An antibody Fv against a CXXC motif containing zinc binding protein from Plagiorchiida

The most distinctive residue of this site is a phenylalanine on the target, held between a lysine and a cysteine inside a CXXC motif. A greasy aromatic ring is usually a good place for a binder to take hold, but this one has basic neighbors: the lysine beside it and an arginine a short way off on either side. A binder here has to offer nonpolar surface and negative charge almost side by side. The target is the CXXC motif containing zinc binding protein from Plagiorchiida, and the sequence shown may be one domain of it. In proteins of this kind, paired CXXC motifs commonly hold a zinc ion through their cysteines.

Target sequence: MRIGLQLKCDLTNLTDLLPSGQDFRWYVQVRCSNCGQESPDMVYICPGERVALKDSRGDASLTIRCKFCNRVSSVDLLSETQAAYTAEDSGQFKTIVVFECRGLELLKFSPRVGWTARGVTSDTLFSDVSLTDNNWCDYDDSGQCEVNIFNVESRFVKLT

The binder is an antibody Fv, with a heavy chain variable domain (HC) and a light chain variable domain (LC). Residues are numbered sequentially along each chain as shown.

Starting design, HC then LC: VH: QVQLQQSGGGSVKPGGSLKLSCSASGFTISEHWMSWVRQTPEKRLEWVASMDTDGDTFYPDTVKGRFTISRDTVKNIVYLQMSSLRSEDTAMYYCVRENKYMDYWGQGTTVTVSS VL: DVLLTQTPLSLPVSLGEQASISCRSSQSLVDVFGHNDLEWYLQKPGQSPKLLIYKVSNRASGVPDRFSGSGSGTDFTLKISRVEAEDLGIYYCFQSKSIVDTFGGGTKLEIK

The predicted pose of the binder on its target:
Amino acid sequence: MRIGLQLKCDLTNLTDLLPSGQDFRWYVQVRCSNCGQESPDMVYICPGERVALKDSRGDASLTIRCKFCNRVSSVDLLSETQAAYTAEDSGQFKTIVVFECRGLELLKFSPRVGWTARGVTSDTLFSDVSLTDNNWCDYDDSGQCEVNIFNVESRFVKLT
Amino acid sequence: QVQLQQSGGGSVKPGGSLKLSCSASGFTISEHWMSWVRQTPEKRLEWVASMDTDGDTFYPDTVKGRFTISRDTVKNIVYLQMSSLRSEDTAMYYCVRENKYMDYWGQGTTVTVSS
Amino acid sequence: DVLLTQTPLSLPVSLGEQASISCRSSQSLVDVFGHNDLEWYLQKPGQSPKLLIYKVSNRASGVPDRFSGSGSGTDFTLKISRVEAEDLGIYYCFQSKSIVDTFGGGTKLEIK
Repeated sequence: MRIGLQLKCDLTNLTDLLPSGQDFRWYVQVRCSNCGQESPDMVYICPGERVALKDSRGDASLTIRCKFCNRVSSVDLLSETQAAYTAEDSGQFKTIVVFECRGLELLKFSPRVGWTARGVTSDTLFSDVSLTDNNWCDYDDSGQCEVNIFNVESRFVKLT
Repeated sequence: QVQLQQSGGGSVKPGGSLKLSCSASGFTISEHWMSWVRQTPEKRLEWVASMDTDGDTFYPDTVKGRFTISRDTVKNIVYLQMSSLRSEDTAMYYCVRENKYMDYWGQGTTVTVSS
Repeated sequence: DVLLTQTPLSLPVSLGEQASISCRSSQSLVDVFGHNDLEWYLQKPGQSPKLLIYKVSNRASGVPDRFSGSGSGTDFTLKISRVEAEDLGIYYCFQSKSIVDTFGGGTKLEIK
């Protein structure tokens, strides 16, 4: 089952909010689809840490055997689906990445650190953007303006 | 009372085939993971096959493509079909029920692969 | 694959002494649900292996309280407070965190 991670935030003078690099960590809370048992803490999915599935087509980013119901489950991040959150998206939910889930539900996302963004007027690159507090602010010297990310929200939606 | 009764072992030459059987009583095999674990002459234990409750199968790379776990839910029997056997496949093969843990083991069946 | 390293490989002991067996994992055995997926099995001479300890420290049914397990993450220990003749055999640690299940190499508990 394909699940879209949607992001919503208010961008001021910024565009192209993206996770940076193969070491970026997508922190999620998971639940076993069969027995309903939830992870007590966030787990992460990292594109650079792929694990091949035995007897399956392709890779998975996370593979588990549920110790409550004994079923095998997986989540794979489909990196080709990754999209920037742009100035045009500001204030609206946009799917920024898709996961292929088998036997696991994705409950929550924590955006944490490792984001990049770009100044709308100046094309200045802001690296190491932290969304741990669901907001971020800086000053764009080239654009002579404040840049802001506020009201960060996320949700998971089923894709047909 | 849970019981796993194994049969079908023996001696074969390299490249040969054998089919191991595991007859279960006291429980329904389709309600549990069923596994095969082998013990080498050096007393090392190695997991070699599992089947989950939905009938999906899992194997380590060492036997993938050569071993097949299957079941007959009417007769309540688990099988291990072994083909392209090698000398390193010589072991005692155990049929195992997993109820979150390997809680019941069969008596073991010896397989010897030698020229 | 997750590698489990047991030490010692052979443990000679006098009856009534304490025995201690170590199992070290090449990676953390903490699963996504916060449990350490480590088990201990005992194979007595002439018998099939039997579950001794699950989830690091929980004794299986019928296992005497002289057996105790401890540890977390990558380092685990099985202790027998007073060894009896019926405790002799080969002890295996086992991990089931990954889909590819693996055993430790075994520790033979034997009389001096």

The structures and the outcomes below are computed, not measured. Every effect on binding described here comes from a model that predicts structures, and none has been tested at the bench.

The phenylalanine is target F68, between K67 and C69, with R65 and R71 as the nearby arginines. In the starting design, HC W33 in CDR-H1 lies against target R65, N70 and V72, and its side chain hydrogen bonds to the backbone of N70. Two acids pair with the arginines: HC D54 in CDR-H2 with target R71, and HC E98 in CDR-H3 with target R65. HC F58 rests on target V72 and HC K100 on target F68. From the light chain, CDR-L1 supplies V32 against target V43 and I64, F33 against a pocket of Q37, E38, I64, C66 and F68, H35 against F68, and D37 against K67. In CDR-L3, S96 hydrogen bonds to target K67 and I99 covers T63 and V72. This is the first reference; each design below is compared with the reference of its moment.

The first design makes two swaps in CDR-H2, HC T53L and HC F58Y. It is predicted to strengthen binding, and it becomes the reference. HC T53 makes only slight contact with target R71, while L53 reaches C69, N70 and R71, though still lightly. At position 58 the contact with target V72 becomes looser with tyrosine. The larger nonpolar side chain at 53 may be what helps, but the two swaps arrive together and neither can be credited alone.

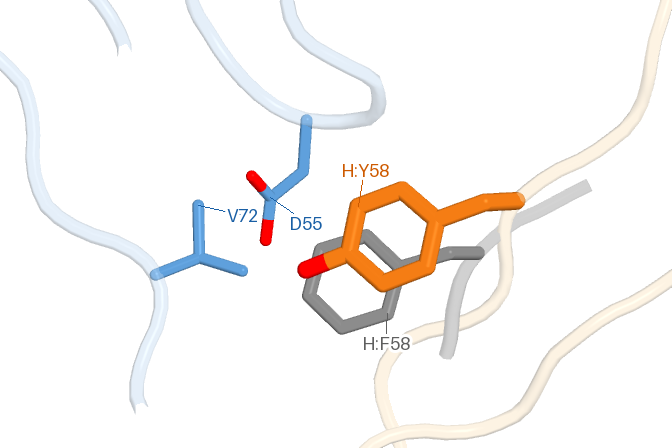
HC F58Y beside target D55 and V72, with the old side chain in gray, the new one in orange and the target's residues in blue. Only one of the repeated predictions is pictured each time, with dashes for its possible hydrogen bonds; the text follows the consensus of the predictions, so the two can differ.

The next design combines HC D54T with LC V32D. Predicted affinity is far lower, and the reference stays. HC D54 holds a salt bridge with target R71, and LC V32 sits on the nonpolar V43 and I64. With both swaps made, the model no longer places the complex with confidence, so there are no new contacts to read. Threonine has no charge to offer R71, and aspartate puts a charge where the target is greasy; either loss could plausibly contribute, and the design doesn't separate them.

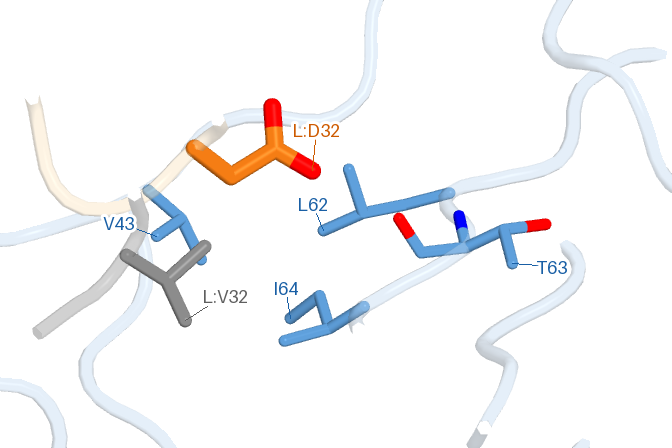
LC V32D near target V43, L62, T63 and I64.

A single swap follows in CDR-L3, LC I99L. It is predicted to be advantageous, and the design becomes the new reference. Isoleucine and leucine have the same size and the same nonpolar character, and both lie against target T63 and V72. The contacts therefore don't explain the gain. Because the swap is made alone, however, the predicted improvement does belong to it.

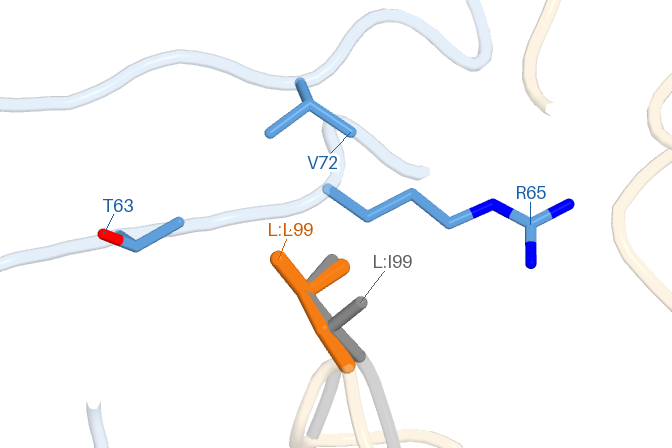
LC I99L near target T63, R65 and V72.

The next design pairs HC E98D with LC V100L. Predicted affinity is essentially unchanged, and the reference is kept. HC E98 forms a salt bridge with target R65; D98 keeps it and adds a hydrogen bond from its own backbone to the same arginine. HC K100 also comes to rest on target K67. LC position 100 has no steady contact with the target before or after. The likely reason for the even result is that the shorter acid still supplies the negative charge R65 calls for.

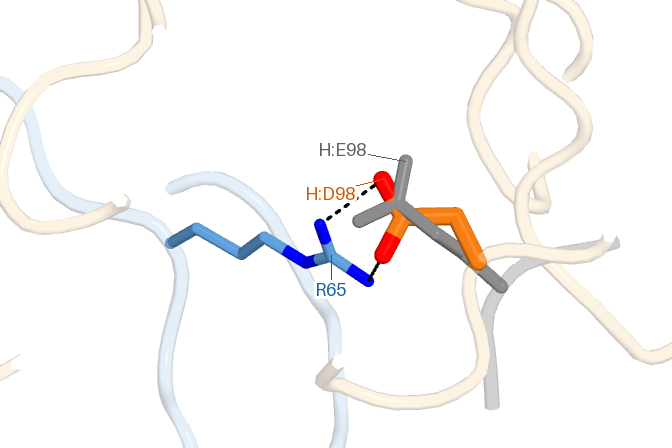
HC E98D facing target R65.

HC T57A and LC D37L come next, and together they are predicted to be tolerated, with no real change in affinity. The reference stays as it is. HC position 57 has no steady target contact with either residue. LC D37 lies against target K67, and so does L37, presumably because leucine can cover the nonpolar part of the lysine side chain. Around them the contacts trade places: HC E98 now also packs against target R65 and the backbone of HC K100 hydrogen bonds to K67, while LC S96 loses its backbone hydrogen bond to K67.

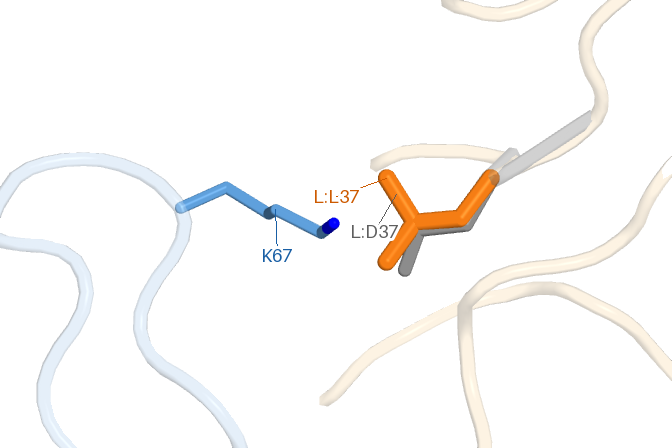
LC D37L beside target K67.

HC K100G is then tried alone in CDR-H3. It makes no clear difference to predicted affinity, and the reference is retained. The lysine covers target F68; glycine has no side chain to do that, but its backbone hydrogen bonds to target N70. HC W33 gives up its packing on N70 at the same time. The new hydrogen bond may roughly offset what is lost.

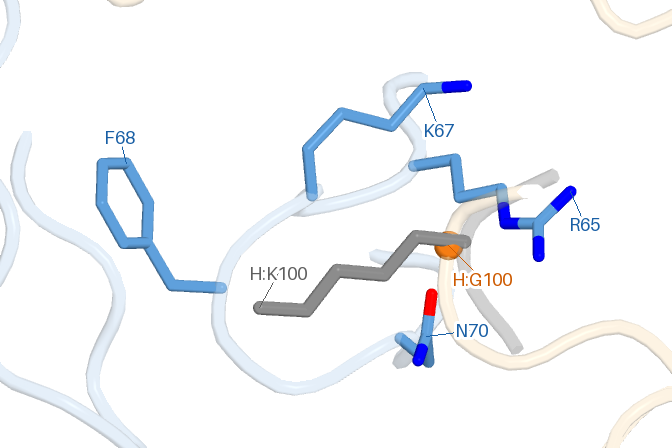
HC K100G near target R65, K67, F68 and N70.

The next design changes two heavy chain positions, HC W33Q and HC L53E. It is predicted to weaken binding severely, so the reference stands. W33 lies against target R65, N70 and V72 and hydrogen bonds through its side chain to the backbone of N70, while L53 rests on R71. After the swaps no reliable arrangement of the complex is predicted. Glutamine is polar, but lacks the broad aromatic surface of tryptophan, which may be the larger loss. The part played by E53 can't be told apart from it.

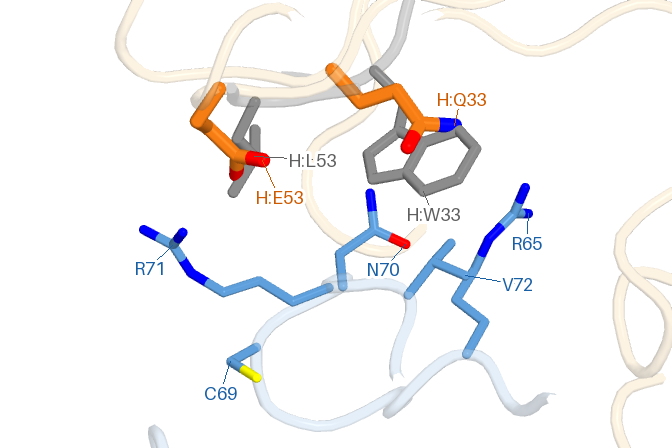
HC W33Q and HC L53E near target R65, C69, N70, R71 and V72.

Three heavy chain swaps come together in the following design: HC W33E, HC Y58V and HC K100E. Predicted affinity falls sharply, and the reference is not replaced. Before the change, W33 makes its contacts with target R65, N70 and V72, Y58 touches V72 lightly, and K100 covers F68. Afterwards the model gives no dependable placement. Glutamate at 33 could in principle meet the charge of R65, but it can't replace an aromatic surface, and that is a reasonable guess at the cause. With three swaps at once it remains a guess.

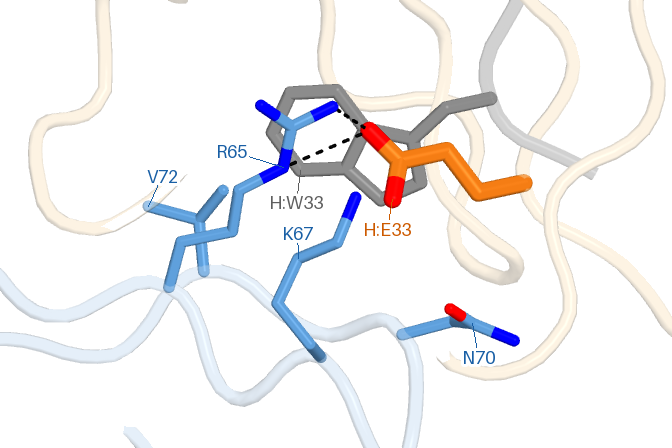
HC W33E near target R65, K67, N70 and V72.

HC W33S and LC L99V are combined next. The pair is predicted to be strongly damaging, and the reference is unchanged. Serine is far smaller than the tryptophan that spans target R65, N70 and V72, and valine is somewhat smaller than the leucine that covers T63 and V72. No confident complex remains to show what either new residue does. The loss of bulk at HC 33 is the likelier cause, though the design doesn't prove it.

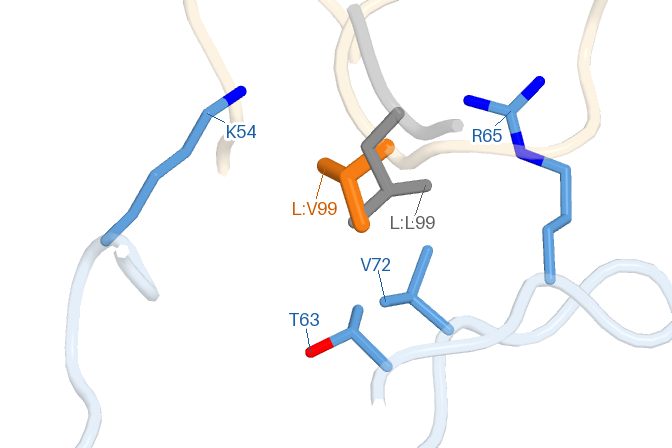
LC L99V near target K54, T63, R65 and V72.

The next design carries HC W33V and LC V32N. It is predicted to weaken binding greatly, and the reference holds. Valine is nonpolar but small and not aromatic, so it can't reproduce the tryptophan's contacts with target R65, N70 and V72. On the light chain, V32 lies against target V43, L62 and I64, a wholly nonpolar patch that offers little to the polar side chain of asparagine. Either mismatch could matter; the prediction, which finds no trustworthy pose, can't assign shares.

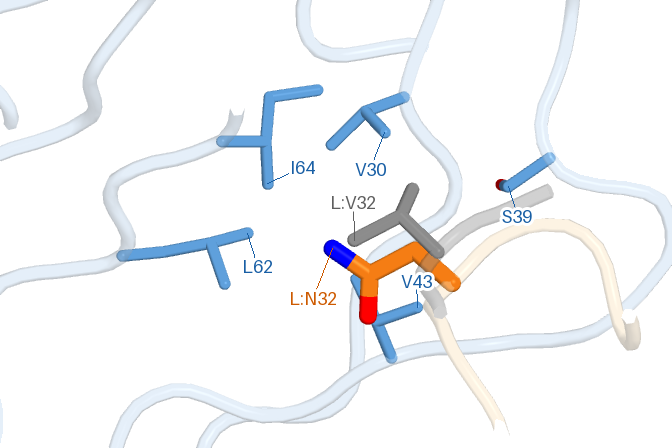
LC V32N, laid onto the earlier design's pose, near target V30, S39, V43, L62 and I64.

HC L53T and HC Y58F follow, returning both positions to their starting residues while LC L99 is kept. Predicted affinity is lower, by a plain rather than a drastic margin, and the reference stays. L53 rests on target R71, whereas T53 has no steady contact. F58 sits more firmly on target V72 than Y58 does, yet this doesn't rescue the design. The lost contact at 53 may account for the drop, and the result agrees with the gain seen when the same pair was swapped the other way.

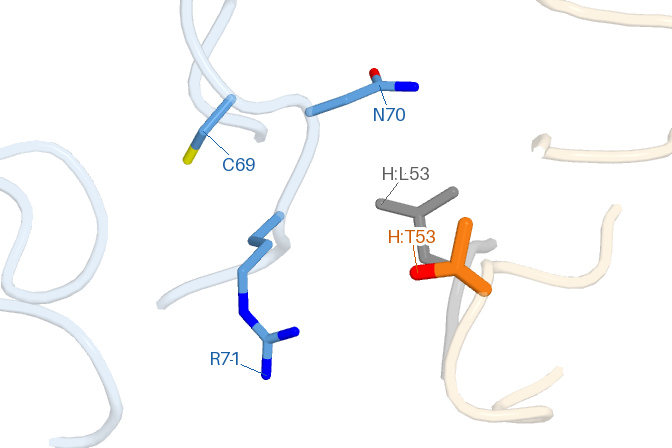
HC L53T near target C69, N70 and R71.

The next design brings together HC E98D, LC H35L and LC V56A. It is predicted to strengthen binding, and it becomes the reference. D98 keeps the salt bridge with target R65 and adds a backbone hydrogen bond to it, and HC K100 gains contact with K67, just as when E98D was paired with LC V100L. LC position 35 lies against target F68 with histidine and with leucine alike, and LC position 56 has no steady contact either way. A nonpolar leucine may suit the phenylalanine better than histidine does, but no design isolates that swap.

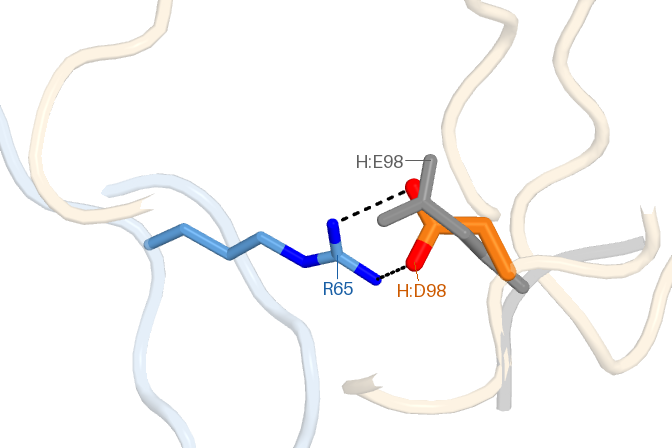
HC E98D facing target R65.

Three light chain swaps come next: LC L35D, LC D37Y and LC S96W. Predicted affinity drops steeply, and the reference is kept. L35 covers target F68, D37 lies along K67, and S96 hydrogen bonds to K67 through both its side chain and its backbone. None of these contacts can be traced afterwards, since the complex is no longer confidently placed. Setting a charged aspartate against F68 is one probable fault, but the bulky aromatic residues at 37 and 96 may be to blame as well.

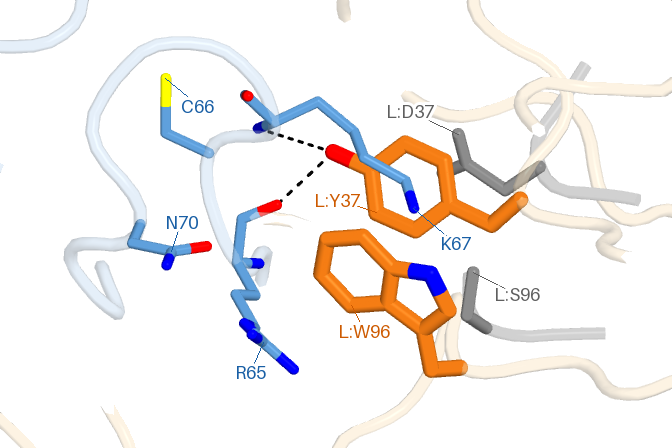
LC D37Y and LC S96W near target R65, C66, K67 and N70.

HC D54T returns in the following design, now with LC F33I and LC L99F. The combination is predicted to be highly damaging, and the reference remains. D54 pairs with target R71, F33 fills the pocket formed by Q37, E38, I64, C66 and F68, and L99 covers T63 and V72. The model finds no convincing pose once all three change. The lost negative charge opposite R71 is a likely contributor, as this is the second failing combination to include D54T, but isoleucine at 33 and phenylalanine at 99 can't be cleared.

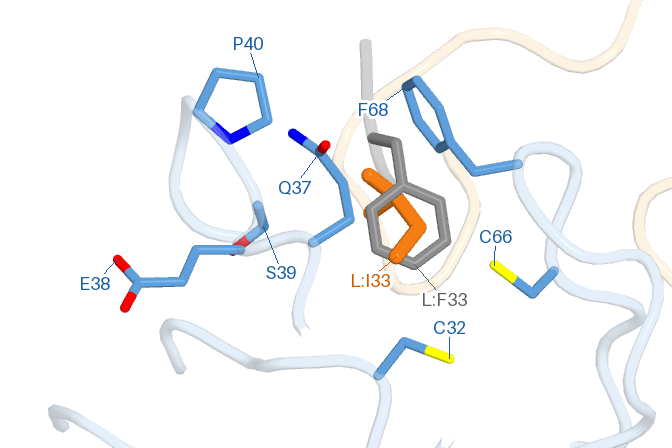
LC F33I near target C32, Q37, E38, S39, P40, C66 and F68.

HC K100G and LC D37L, each seen before without a clear effect, are now made together. This time predicted affinity increases, and the design becomes the reference. K100 lies against target K67, F68 and N70, with its side chain hydrogen bonded to the backbone of F68; G100 instead offers backbone hydrogen bonds to K67 and N70. L37 stays against K67. Several contacts disappear: HC W33 with N70, and the backbone hydrogen bonds of HC D98 to R65 and LC S96 to K67. The contacts alone don't account for the gain. Removing a positive charge from beside K67 may help, though that remains uncertain.

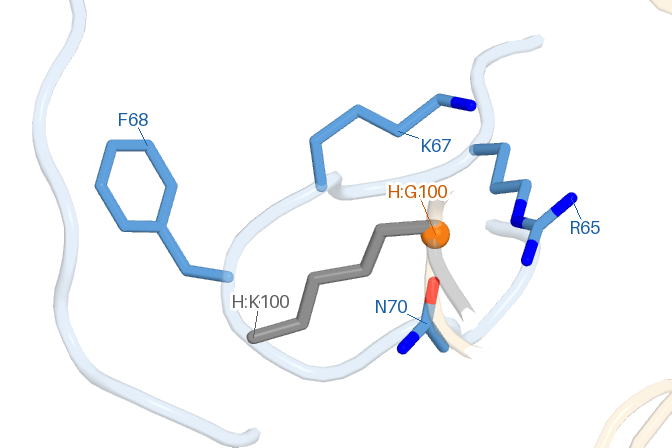
HC K100G near target R65, K67, F68 and N70.

HC Y58R and LC L35V are tried next. They are predicted to be tolerated, with affinity about level, and the reference is not replaced. Y58 now rests on target K54, whereas R58 lies against V72. V35 keeps contact with target F68, as L35 does, which probably reflects the nonpolar character the two share.

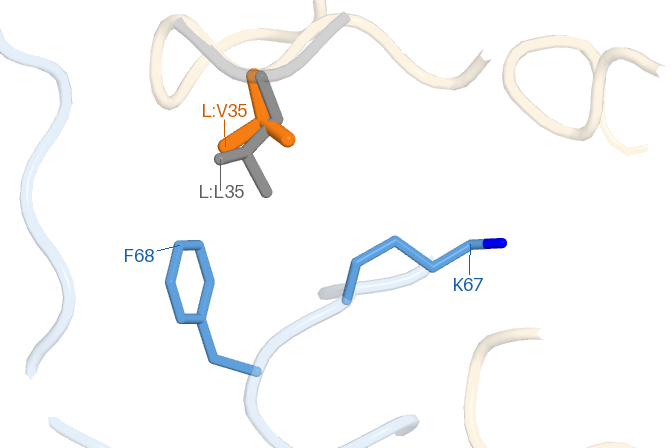
LC L35V near target K67 and F68.

The next design joins HC Y58K with LC D31Y. It is predicted to weaken binding severely, and the reference stays. Here the contacts can still be read, and they look richer in places: LC D31 only grazes target K67, while Y31 lies against L53, I64 and K67 and hydrogen bonds through its side chain to the backbone of R65. Against that, LC L35 loses its hold on target F68, and K58 sits on target K54, like charge against like. That repulsion may contribute, but the contacts don't fully explain so large a fall.

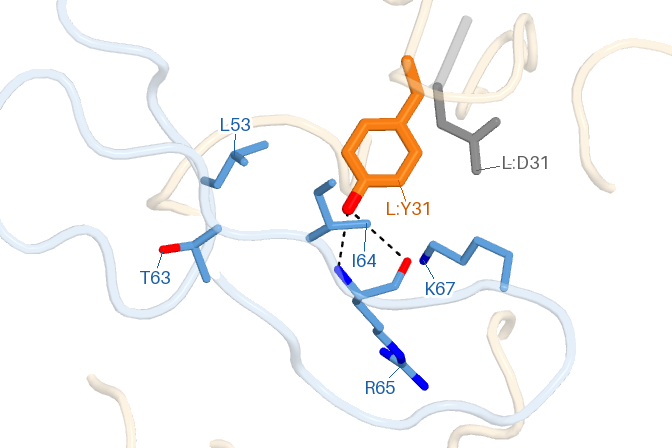
LC D31Y near target L53, T63, I64, R65 and K67.

The best design overall is therefore the one that introduced HC K100G and LC D37L on top of the earlier gains. It differs from the start by HC T53L, F58Y, E98D and K100G and by LC H35L, D37L, V56A and I99L, and its predicted affinity is far higher than that of the starting design. Its modelled interface also includes a salt bridge between HC D56, which was never changed, and target K54.

Final design, HC then LC: VH: QVQLQQSGGGSVKPGGSLKLSCSASGFTISEHWMSWVRQTPEKRLEWVASMDLDGDTYYPDTVKGRFTISRDTVKNIVYLQMSSLRSEDTAMYYCVRDNGYMDYWGQGTTVTVSS VL: DVLLTQTPLSLPVSLGEQASISCRSSQSLVDVFGLNLLEWYLQKPGQSPKLLIYKASNRASGVPDRFSGSGSGTDFTLKISRVEAEDLGIYYCFQSKSLVDTFGGGTKLEIK

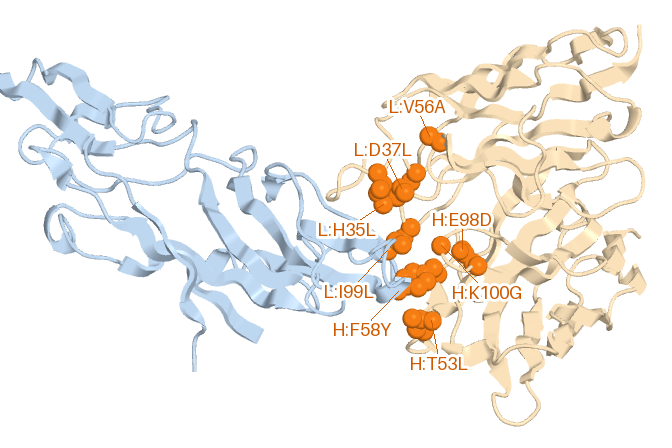
The whole final complex, with the target in pale blue, the binder in pale orange and the side chains that differ from the start as orange spheres.

What this target wants, as far as the predictions go, is acids for its arginines and nonpolar surface for F68 and the strands around it. On the heavy chain, they favor tryptophan at 33: glutamine, glutamate, serine and valine all appear in strongly weakened designs, though always with other swaps. They favor an acid at 54 to pair with target R71, and an acid at 98 to pair with R65, where aspartate and glutamate both serve. Leucine at 53 looks better than threonine, but only in company with a change at 58. Position 58 is more permissive, accepting arginine in one pairing, while lysine there belongs to a failing one. Glycine at 100 is neutral alone and part of a gain in combination.

On the light chain, the predictions favor a nonpolar residue at 32, against V43, L62 and I64, and the phenylalanine already at 33. They also favor leucine or valine at 35, against F68. Leucine at 37 can lie along K67 as aspartate does, and serine at 96 supplies a hydrogen bond to the same lysine. Leucine at 99 is the one gain pinned to a single swap. The things to avoid are charged or polar side chains facing the nonpolar patch, loss of the acid opposite R71, and small or non-aromatic replacements for HC W33. Most of these warnings come from swaps made together, so they are best treated as strong suspicions to be tested one position at a time.